The target is a small metal-binding protein from unclassified Deltaproteobacteria, possibly a single domain of it. Its site combines helical surface with neighboring loops, and the binder is a nanobody of 116 residues. All structures and effects on binding described here come from computational prediction, not from experiment.

Target sequence: MRKIFFLMTAFSLLILSAQPLWARCAPLIREGRELLGKTQASKADQDKAKGLLEEAQKNLDAGDHGSGVKNANAALDLLKKK

Starting nanobody: QVQLQESGGGLVQAGGSLRLSCAASGNTSSIRYYGWYRQAPGKEREFVAGIGRREIYYADSVKGRFTISRDNAKNTVYLQMNSLKPEDTAVYYCAALAKGETDPYWGQGTQVTVSS

Predicted complex (target, then binder):
């Protein structure tokens, strides 16, 4: 079993408060990094999202999970924009 | 790299207690978070408890019965499980999340079986 990560979407996590914030933040960053490899978003949006994901990683490492989730979600919004 | 080894699982009667240990080795100074997860047969793996620098979290189903703690000098994390119920029967996995990473390291798991 390489890795089983029980993920809740950011929206679902607001409804189900049992999950720790660090468990929310890391999956969002990972999703954003995976989307960078296959997104149809513009180069400018990709660059901005990459910066937001880097900030989210710093937030996660430092224990600032609220900022981490906010920054990761902002990156995902850019990468999913049409 | 980080390696994790769980121990302390076993068979116990309902109402009993067990203490799980998770020994970390390798680049342990990079670890920011430890967690315990469990997976019962036919179910998805679920979060049990987590510990960071100053944060401790519990799943609602174990709150008040389980206690996570750590001994940094030994690079070991513990899960004290009290008032065990048959529903707690599962393989328990230790997880560690290192600085700069989003994918945890996992141990091999230790079986906990609670008989009625």
């Amino acid at each position: 079993m390489r890795k089983i990560f029980f993920l809740m979407t950011a929206f679902s996590l607001l409804i189900l408060s049992a999950q720790p914030l660090w468990a929310r933040c890391a999956p969002l960053i990972r999703e954003g990094r995976e989307l960078l490899g296959k997104t149809q978003a513009s180069k400018a949006d990709q660059d901005k999202a990459k910066g937001l994901l880097e900030e989210a990683q710093k937030n996660l490492d430092a224990g600032d999970h609220g900022s981490g989730v906010k920054n990761a979600n902002a990156a995902l919004d850019l990468l999913k924009k049409k | 790299q980080v390696q994790l080894q769980e121990s302390g699982g076993g068979l116990v009667q309902a109402g009993g207690s067990l203490r799980l240990s998770c020994a970390a080795s390798g680049n342990t100074s990079s670890i920011r978070y430890y967690g315990w997860y469990r997976q019962a047969p036919g179910k998805e793996r679920e979060f049990v408890a987590g510990i960071g620098r100053r944060e401790i979290y519990y799943a609602d189903s174990v709150k008040g019965r389980f206690t996570i703690s750590r001994d940094n000098a030994k690079n070991t994390v513990y899960l004290q499980m009290n008032s065990l119920k048959p529903e707690d029967t599962a393989v328990y996995y230790c997880a560690a999340l290192a600085k700069g990473e989003t994918d945890p390291y996992w141990g091999q798991g230790t079986q906990v079986t609670v008989s009625s």

Numbering is sequential along each chain and follows no antibody scheme. Initially, the nanobody's Tyr33 in CDR1 and Leu97 in CDR3 rest against target Trp22 and Leu60, while its Phe47 in the framework and Tyr57 in CDR2 meet target Pro20. CDR3 also reaches target Ala26, Ile29, Arg30, Gln57 and Asp61. Each trial modifies the working design, meaning the best so far.

Trial 1 puts lysine in place of Glu55, a CDR2 residue that grazes target Gly63 and His65, and valine in place of Thr102, a CDR3 residue lying against target Ala26 and Ile29. When these are introduced, predicted binding is essentially unchanged, and neither is kept. The pose shifts, Lys55 has no lasting contact, and Val102 adds packing and a backbone hydrogen bond to target Arg30. The effects may be small or may cancel.

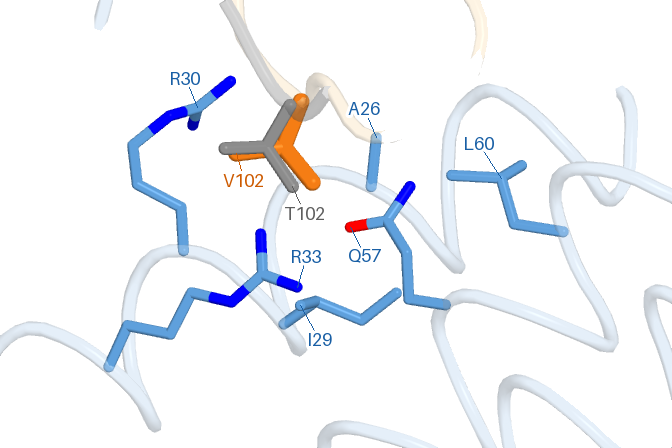
Valine (orange) in place of Thr102 (gray), with target residues including Ala26, Ile29 and Arg30 in blue. Throughout, dashed lines are the polar contacts of just the one model drawn; the text follows the consensus of the predictions, so the two can differ.

Trial 2 puts tryptophan in place of Arg32, which brushes target Asp61 from CDR1, and arginine in place of Thr102, beside target Ala26 and Ile29. For this binder, the pair greatly hinders predicted binding and is dropped. No reliable pose emerges. Arginine may suit a nonpolar patch near target Arg30 poorly, though the tryptophan could also be responsible.

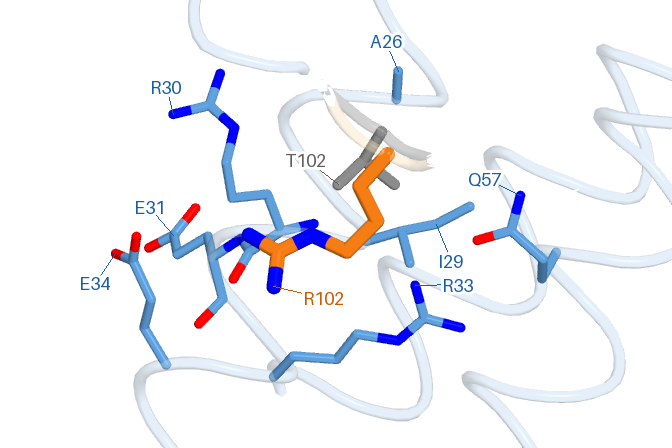
Arginine in place of Thr102, laid onto the earlier pose near target Ala26, Ile29 and Arg30.

Trial 3 tests histidine in place of Arg32 and serine in place of Glu55, whose light contacts are with target Asp61 and with target Gly63 and His65, respectively. In terms of predicted binding, this is a step backward from the working design, which stands. The variant cannot be placed with confidence, so these peripheral charges may matter more than their contacts suggest.

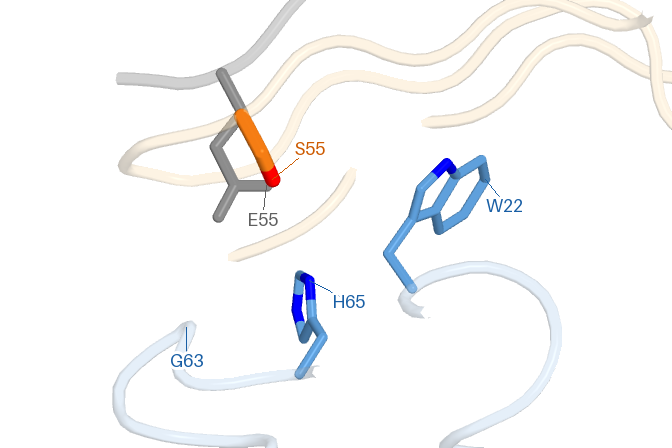
Serine in place of Glu55, near target Trp22, Gly63 and His65.

Trial 4 alters CDR3, with arginine in place of Gly100, whose backbone hydrogen-bonds to target Asp61, and glycine in place of Asp103, which forms a salt bridge with target Arg30. When both are introduced, modelled binding is greatly weakened, and they are discarded. The pose is uncertain. Removing the salt bridge and restricting a flexible glycine are both plausible causes.

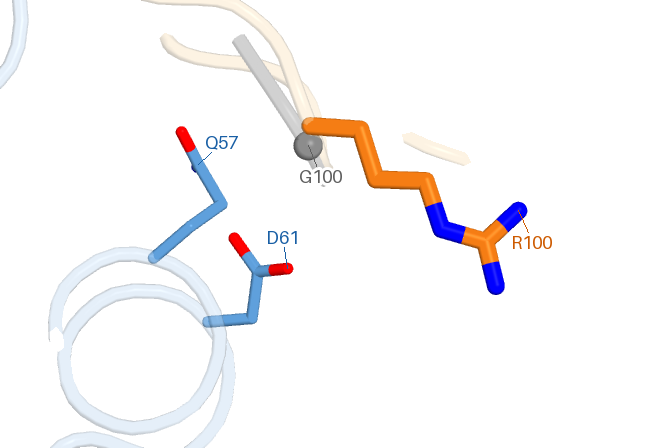
Arginine in place of Gly100, laid onto the earlier pose beside target Gln57 and Asp61.

Trial 5 puts leucine in place of Thr102, against target Ala26 and Ile29, and isoleucine in place of Pro104, which has no persistent contact. The pair hinders predicted binding and is not retained. No dependable pose results. Leucine may be too long for the patch, or proline may help shape CDR3.

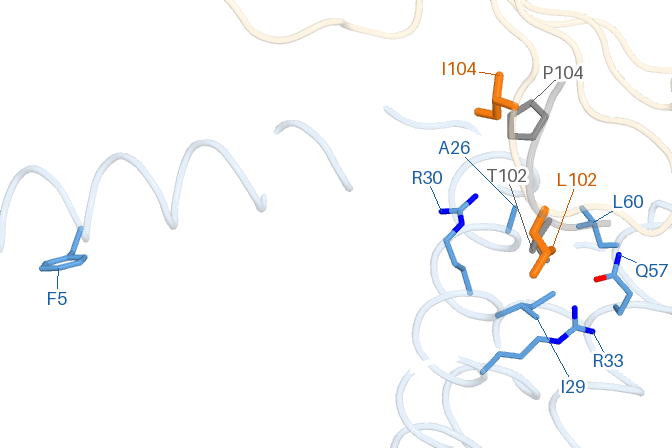
Leucine in place of Thr102 and isoleucine in place of Pro104, with target Ala26, Ile29 and Arg30.

Trial 6 tests lysine in place of Arg32, at the edge of target Asp61, and valine in place of Glu55, at the edge of target Gly63 and His65. In computed binding, this falls behind the working design and is set aside. The pose is unresolved. Keeping a positive charge at position 32 appears insufficient when Glu55 is also replaced.

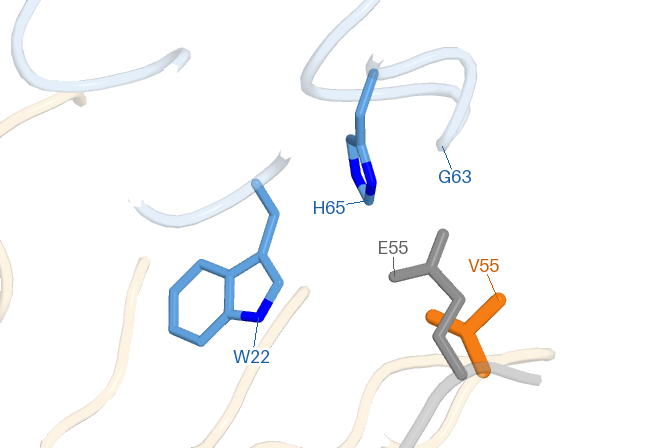
Valine in place of Glu55, near target Trp22, Gly63 and His65.

Trial 7 puts phenylalanine in place of Gly100 and arginine in place of Glu101, whose backbones hydrogen-bond to target Asp61 and Gln57, respectively. When these enter the working design, predicted binding weakens, and neither stays. The complex has no trustworthy pose. The new side chains may disturb the loop shape that presents those backbone groups.

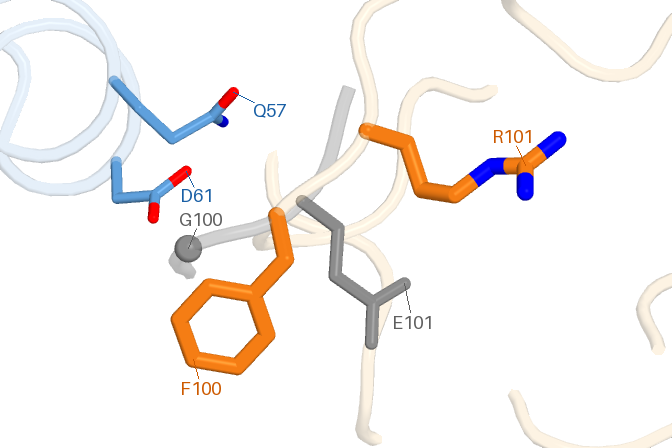
Phenylalanine in place of Gly100 and arginine in place of Glu101, beside target Gln57 and Asp61.

Trial 8 puts methionine in place of Glu55, which skims target Gly63 and His65, and isoleucine in place of Tyr57, which rests on target Pro20. For this binder, the substitutions hinder modelled binding and are dropped. Without a reliable pose, loss of the charge cannot be separated from a possible misfit of the branched isoleucine.

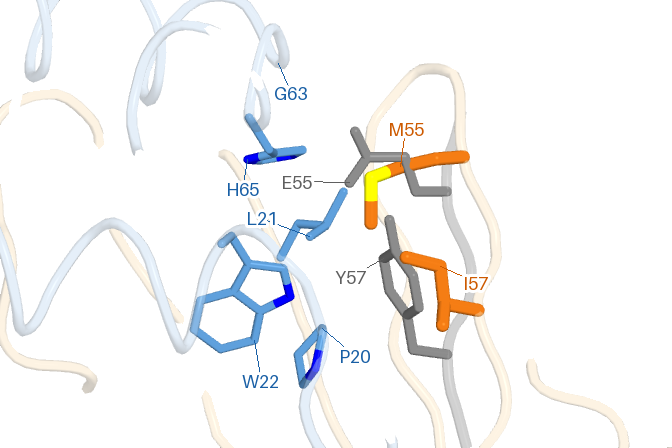
Isoleucine in place of Tyr57 and methionine in place of Glu55, near target Pro20, Leu21 and His65.

Trial 9 puts methionine in place of Tyr57, on target Pro20, and valine in place of Thr102, on target Ala26 and Ile29. In terms of predicted binding, this is an improvement, and both join the working design. Met57 keeps its predecessor's contact, and Val102 again adds packing and a backbone hydrogen bond to target Arg30, although binder Leu97 leaves target Trp22. Valine matches threonine's shape without the hydroxyl, which probably suits this nonpolar patch. It was also part of the neutral pair in trial 1, however, so it cannot take sole credit.

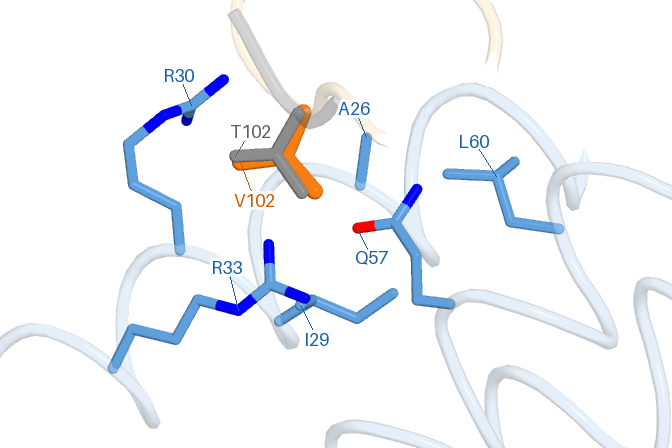
Valine in place of Thr102, with target Ala26, Ile29 and Arg30.

Trial 10 alters CDR2, with lysine in place of Arg54, which lacks a stable contact, and asparagine in place of Met57, on target Pro20. When both are introduced, predicted binding improves, and they are carried forward. Lys54 remains unengaged, while Asn57 hydrogen-bonds to the backbone of target Gln19 and lies against target Leu21. Binder Tyr33 also gains target Leu21, and framework Tyr37 gains target Pro20 and Trp22. The short amide may seat this target loop more closely, though its effect is not isolated.

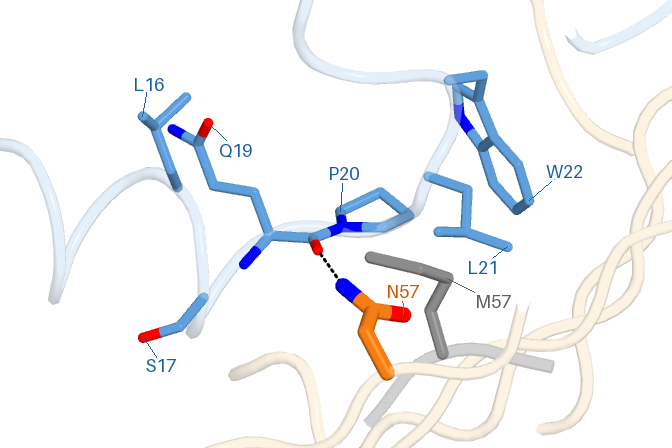
Asparagine in place of Met57, with target Gln19, Pro20, Leu21 and Trp22.

Trial 11 puts glutamine in place of Tyr33 and isoleucine in place of Glu101. The tyrosine contacts target Leu21, Trp22, Leu60 and His65, hydrogen-bonding to that histidine and to the target backbone at Leu60 and Gly63. The glutamate's backbone bonds to target Gln57. The pair severely hinders predicted binding and is rejected. In a shifted pose, Gln33 hydrogen-bonds to target Trp22, Leu60 and His65 but packs only against the tryptophan, and Ile101 loses the backbone bond. Polar contacts may be unable to replace the ring's broad surface.

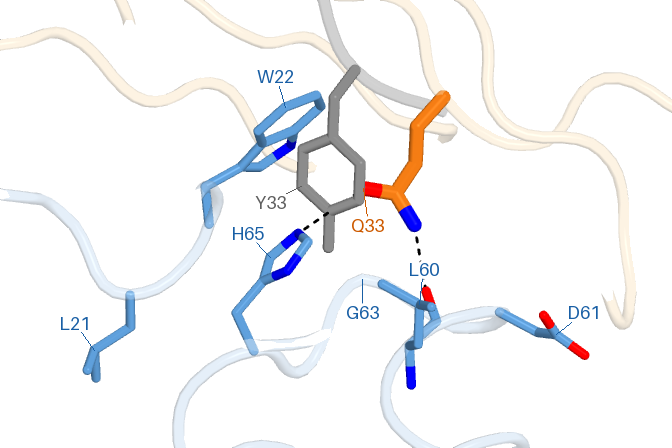
Glutamine in place of Tyr33, among target Leu21, Trp22, Leu60 and His65.

Trial 12 puts glutamine in place of Glu55 and tyrosine in place of Asn57. Both old residues now touch target Leu21, and they hydrogen-bond to target His65 and Gln19, respectively. In modelled binding, this is a large step backward, and the working design stands. The pose moves and both bonds vanish, with Gln55 grazing target Gly63 and Tyr57 lying on target Pro20 and Trp22. The aromatic packing apparently fails to compensate.

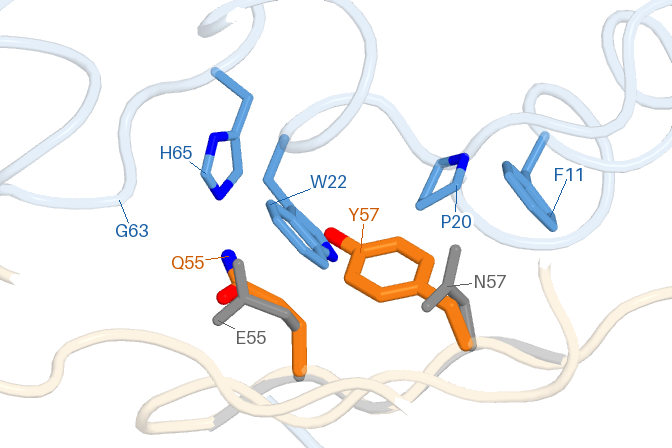
Tyrosine in place of Asn57 and glutamine in place of Glu55 near target Pro20, Trp22 and His65, with the old binder laid onto the new pose.

Trial 13 puts glutamine in place of Arg32, now against target Asp61, and aspartate in place of Pro104, now against target Trp22. When these are introduced, predicted binding weakens sharply, and neither is kept. No clear pose is found. Removing a positive charge beside an acid and adding a negative one beside an aromatic ring could each be costly.

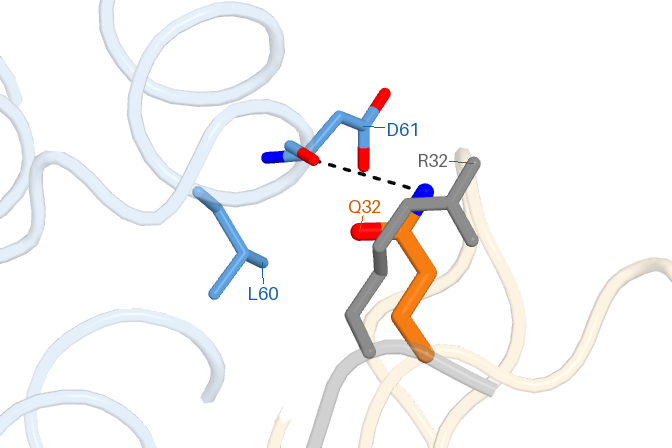
Glutamine in place of Arg32, near target Leu60 and Asp61.

Trial 14 tests glutamine in place of Lys99, which leans on target Asp61, and histidine in place of Gly100, whose backbone bonds to it. For this binder, the pair strongly hinders computed binding and is discarded. Both contacts persist, and His100 adds a hydrogen bond to the aspartate. However, binder Arg32, Tyr33 and Tyr37 lose target Asp61, Leu21 and Pro20, respectively. These losses, or the missing charge, probably outweigh the local gain.

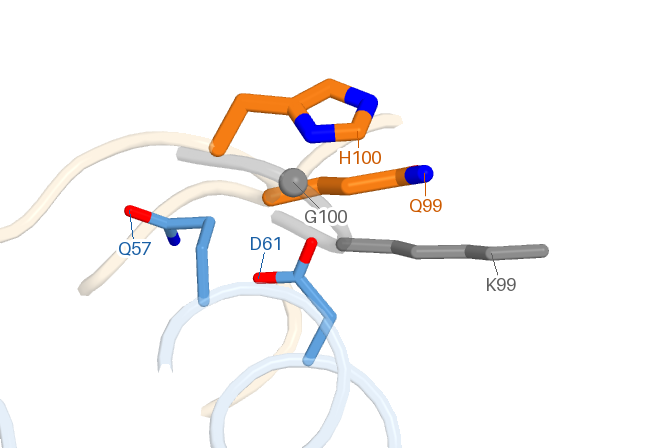
Histidine in place of Gly100 and glutamine in place of Lys99, beside target Gln57 and Asp61.

Trial 15 puts serine in place of Asn57, which engages target Gln19 and Leu21, and phenylalanine in place of Val102, on target Ala26, Ile29 and Arg30. In predicted binding, the variant falls far behind the working design and is dropped. The pose shifts, Ser57 touches only target Pro20, and Phe102 reaches target Arg33 but loses the backbone bond to target Arg30. Serine may be too short and phenylalanine too bulky to preserve the fit.

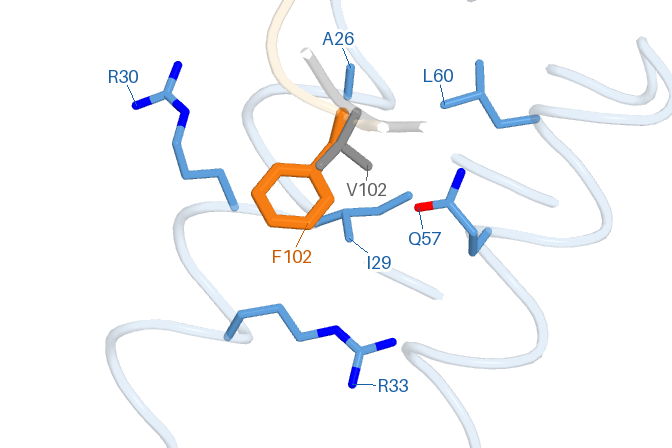
Phenylalanine in place of Val102, with target Ala26, Ile29, Arg30 and Arg33.

Trial 16 puts histidine in place of Gly50 and alanine in place of Gly52, CDR2 residues that lightly touch target Leu21. When both are introduced, modelled binding is much weaker, and the glycines stay. His50 meets target Pro20 and Trp22, Ala52 has no lasting contact, and binder Tyr33 and Glu55 lose target Leu21. The glycines may leave room that this target loop needs.

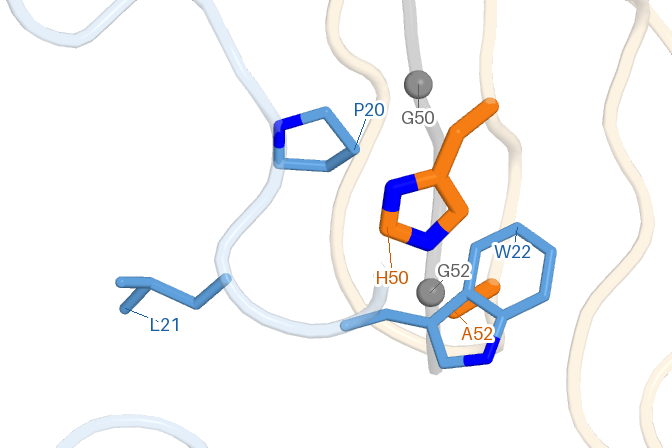
Histidine in place of Gly50 and alanine in place of Gly52, near target Pro20, Leu21 and Trp22.

Trial 17 puts threonine in place of Ala59, a CDR2 residue without a steady contact, and leucine in place of Ala98, which grazes target Asp61 from CDR3. The pair helps predicted binding, and both enter the working design. Thr59 brushes target Ser17 and Ala18, Leu98 still only grazes the aspartate, and binder Tyr33 loses its hydrogen bond to target His65. These contacts do not explain the gain.

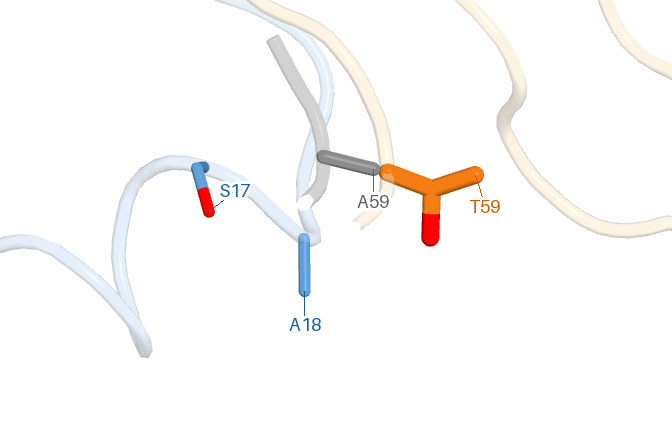
Threonine in place of Ala59, near target Ser17 and Ala18.

Trial 18 tests asparagine in place of Tyr34, which skims target Trp22 from CDR1, and leucine in place of Gly100, backbone-bonded to target Asp61. In terms of predicted binding, this is a step backward, and neither is retained. Both contacts are unchanged, so the cause may lie in the nanobody's own packing or loop geometry.

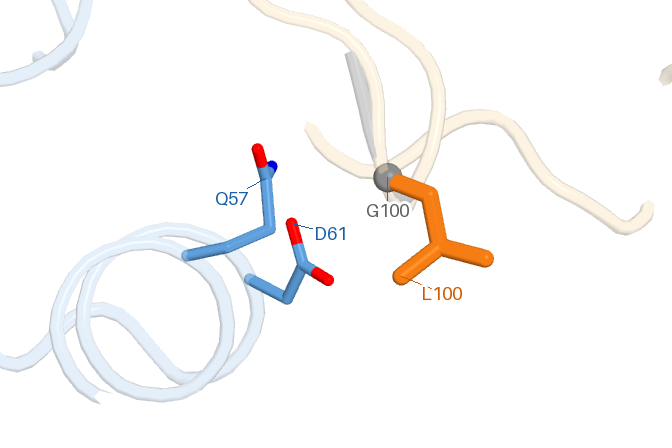
Leucine in place of Gly100 beside target Gln57 and Asp61, with the old binder laid onto the new pose.

Trial 19 puts proline in place of Ile51, which brushes target Leu21 from CDR2, and isoleucine in place of Pro104, on target Trp22. When these are introduced, predicted binding is greatly weakened, and both are rejected. The pose shifts, and the Pro51 backbone hydrogen-bonds to target Trp22 while Ile104 disengages. Other hydrogen bonds appear, but binder Tyr33 and Tyr37 lose their packing on target Leu21 and Pro20. Adding one proline and removing another may reshape both loops.

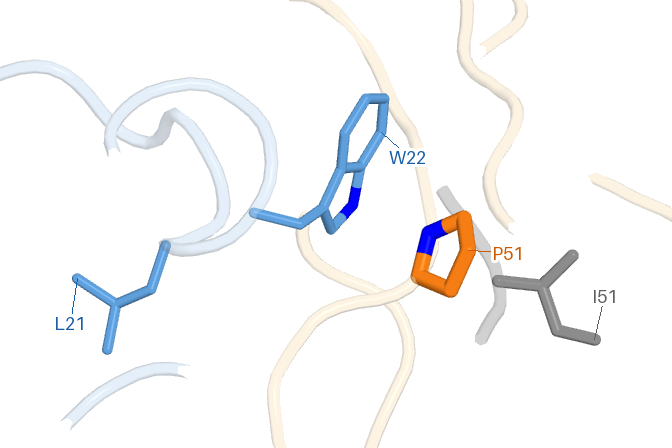
Proline in place of Ile51, near target Leu21 and Trp22.

The best design is that of trial 17, with a confidently modelled interface and far better predicted binding than the start. It carries lysine in place of Arg54, asparagine in place of Tyr57, threonine in place of Ala59, leucine in place of Ala98 and valine in place of Thr102.

Final nanobody: QVQLQESGGGLVQAGGSLRLSCAASGNTSSIRYYGWYRQAPGKEREFVAGIGRKEINYTDSVKGRFTISRDNAKNTVYLQMNSLKPEDTAVYYCAALLKGEVDPYWGQGTQVTVSS

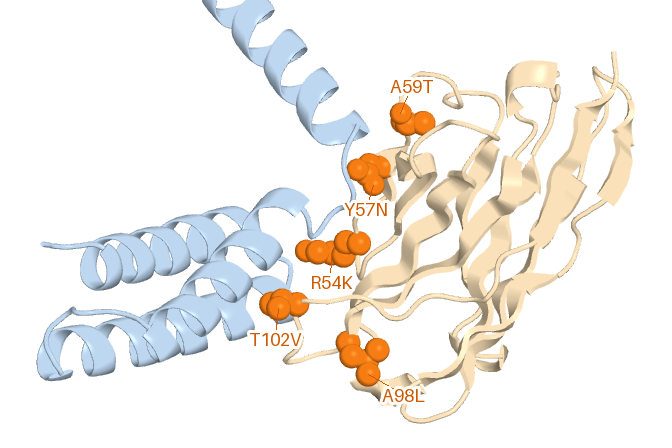
The final complex, with the target pale blue, the binder pale orange and side chains that differ from the start as orange spheres.

The predictions favor a binder that closely surrounds the target loop from Gln19 to Trp22. Aromatic side chains at binder positions 33, 37 and 47 supply the packing, helped by the nonpolar Leu97 and Pro104. A short amide at 57 bonds to the target backbone, and glutamate at 55 bonds to target His65. In CDR3, they favor a compact nonpolar residue at 102 against target Ala26 and Ile29, an acid at 103 for target Arg30, and backbone bonds from Gly100 and Glu101 to target Asp61 and Gln57. Basic side chains at binder positions 32 and 99 flank that aspartate. Lys54, Thr59 and Leu98 accompany predicted gains without a clear contact role.

Because the substitutions come in pairs, preferences at single positions remain inferences. The predictions disfavor variants that replace the glycines at 50, 52 or 100, enlarge residue 102, remove Tyr33 or Pro104, or strip charges facing target Arg30 and Asp61. Above all, they favor preserving the packing around target Pro20 and Leu21 over gaining new hydrogen bonds at its expense.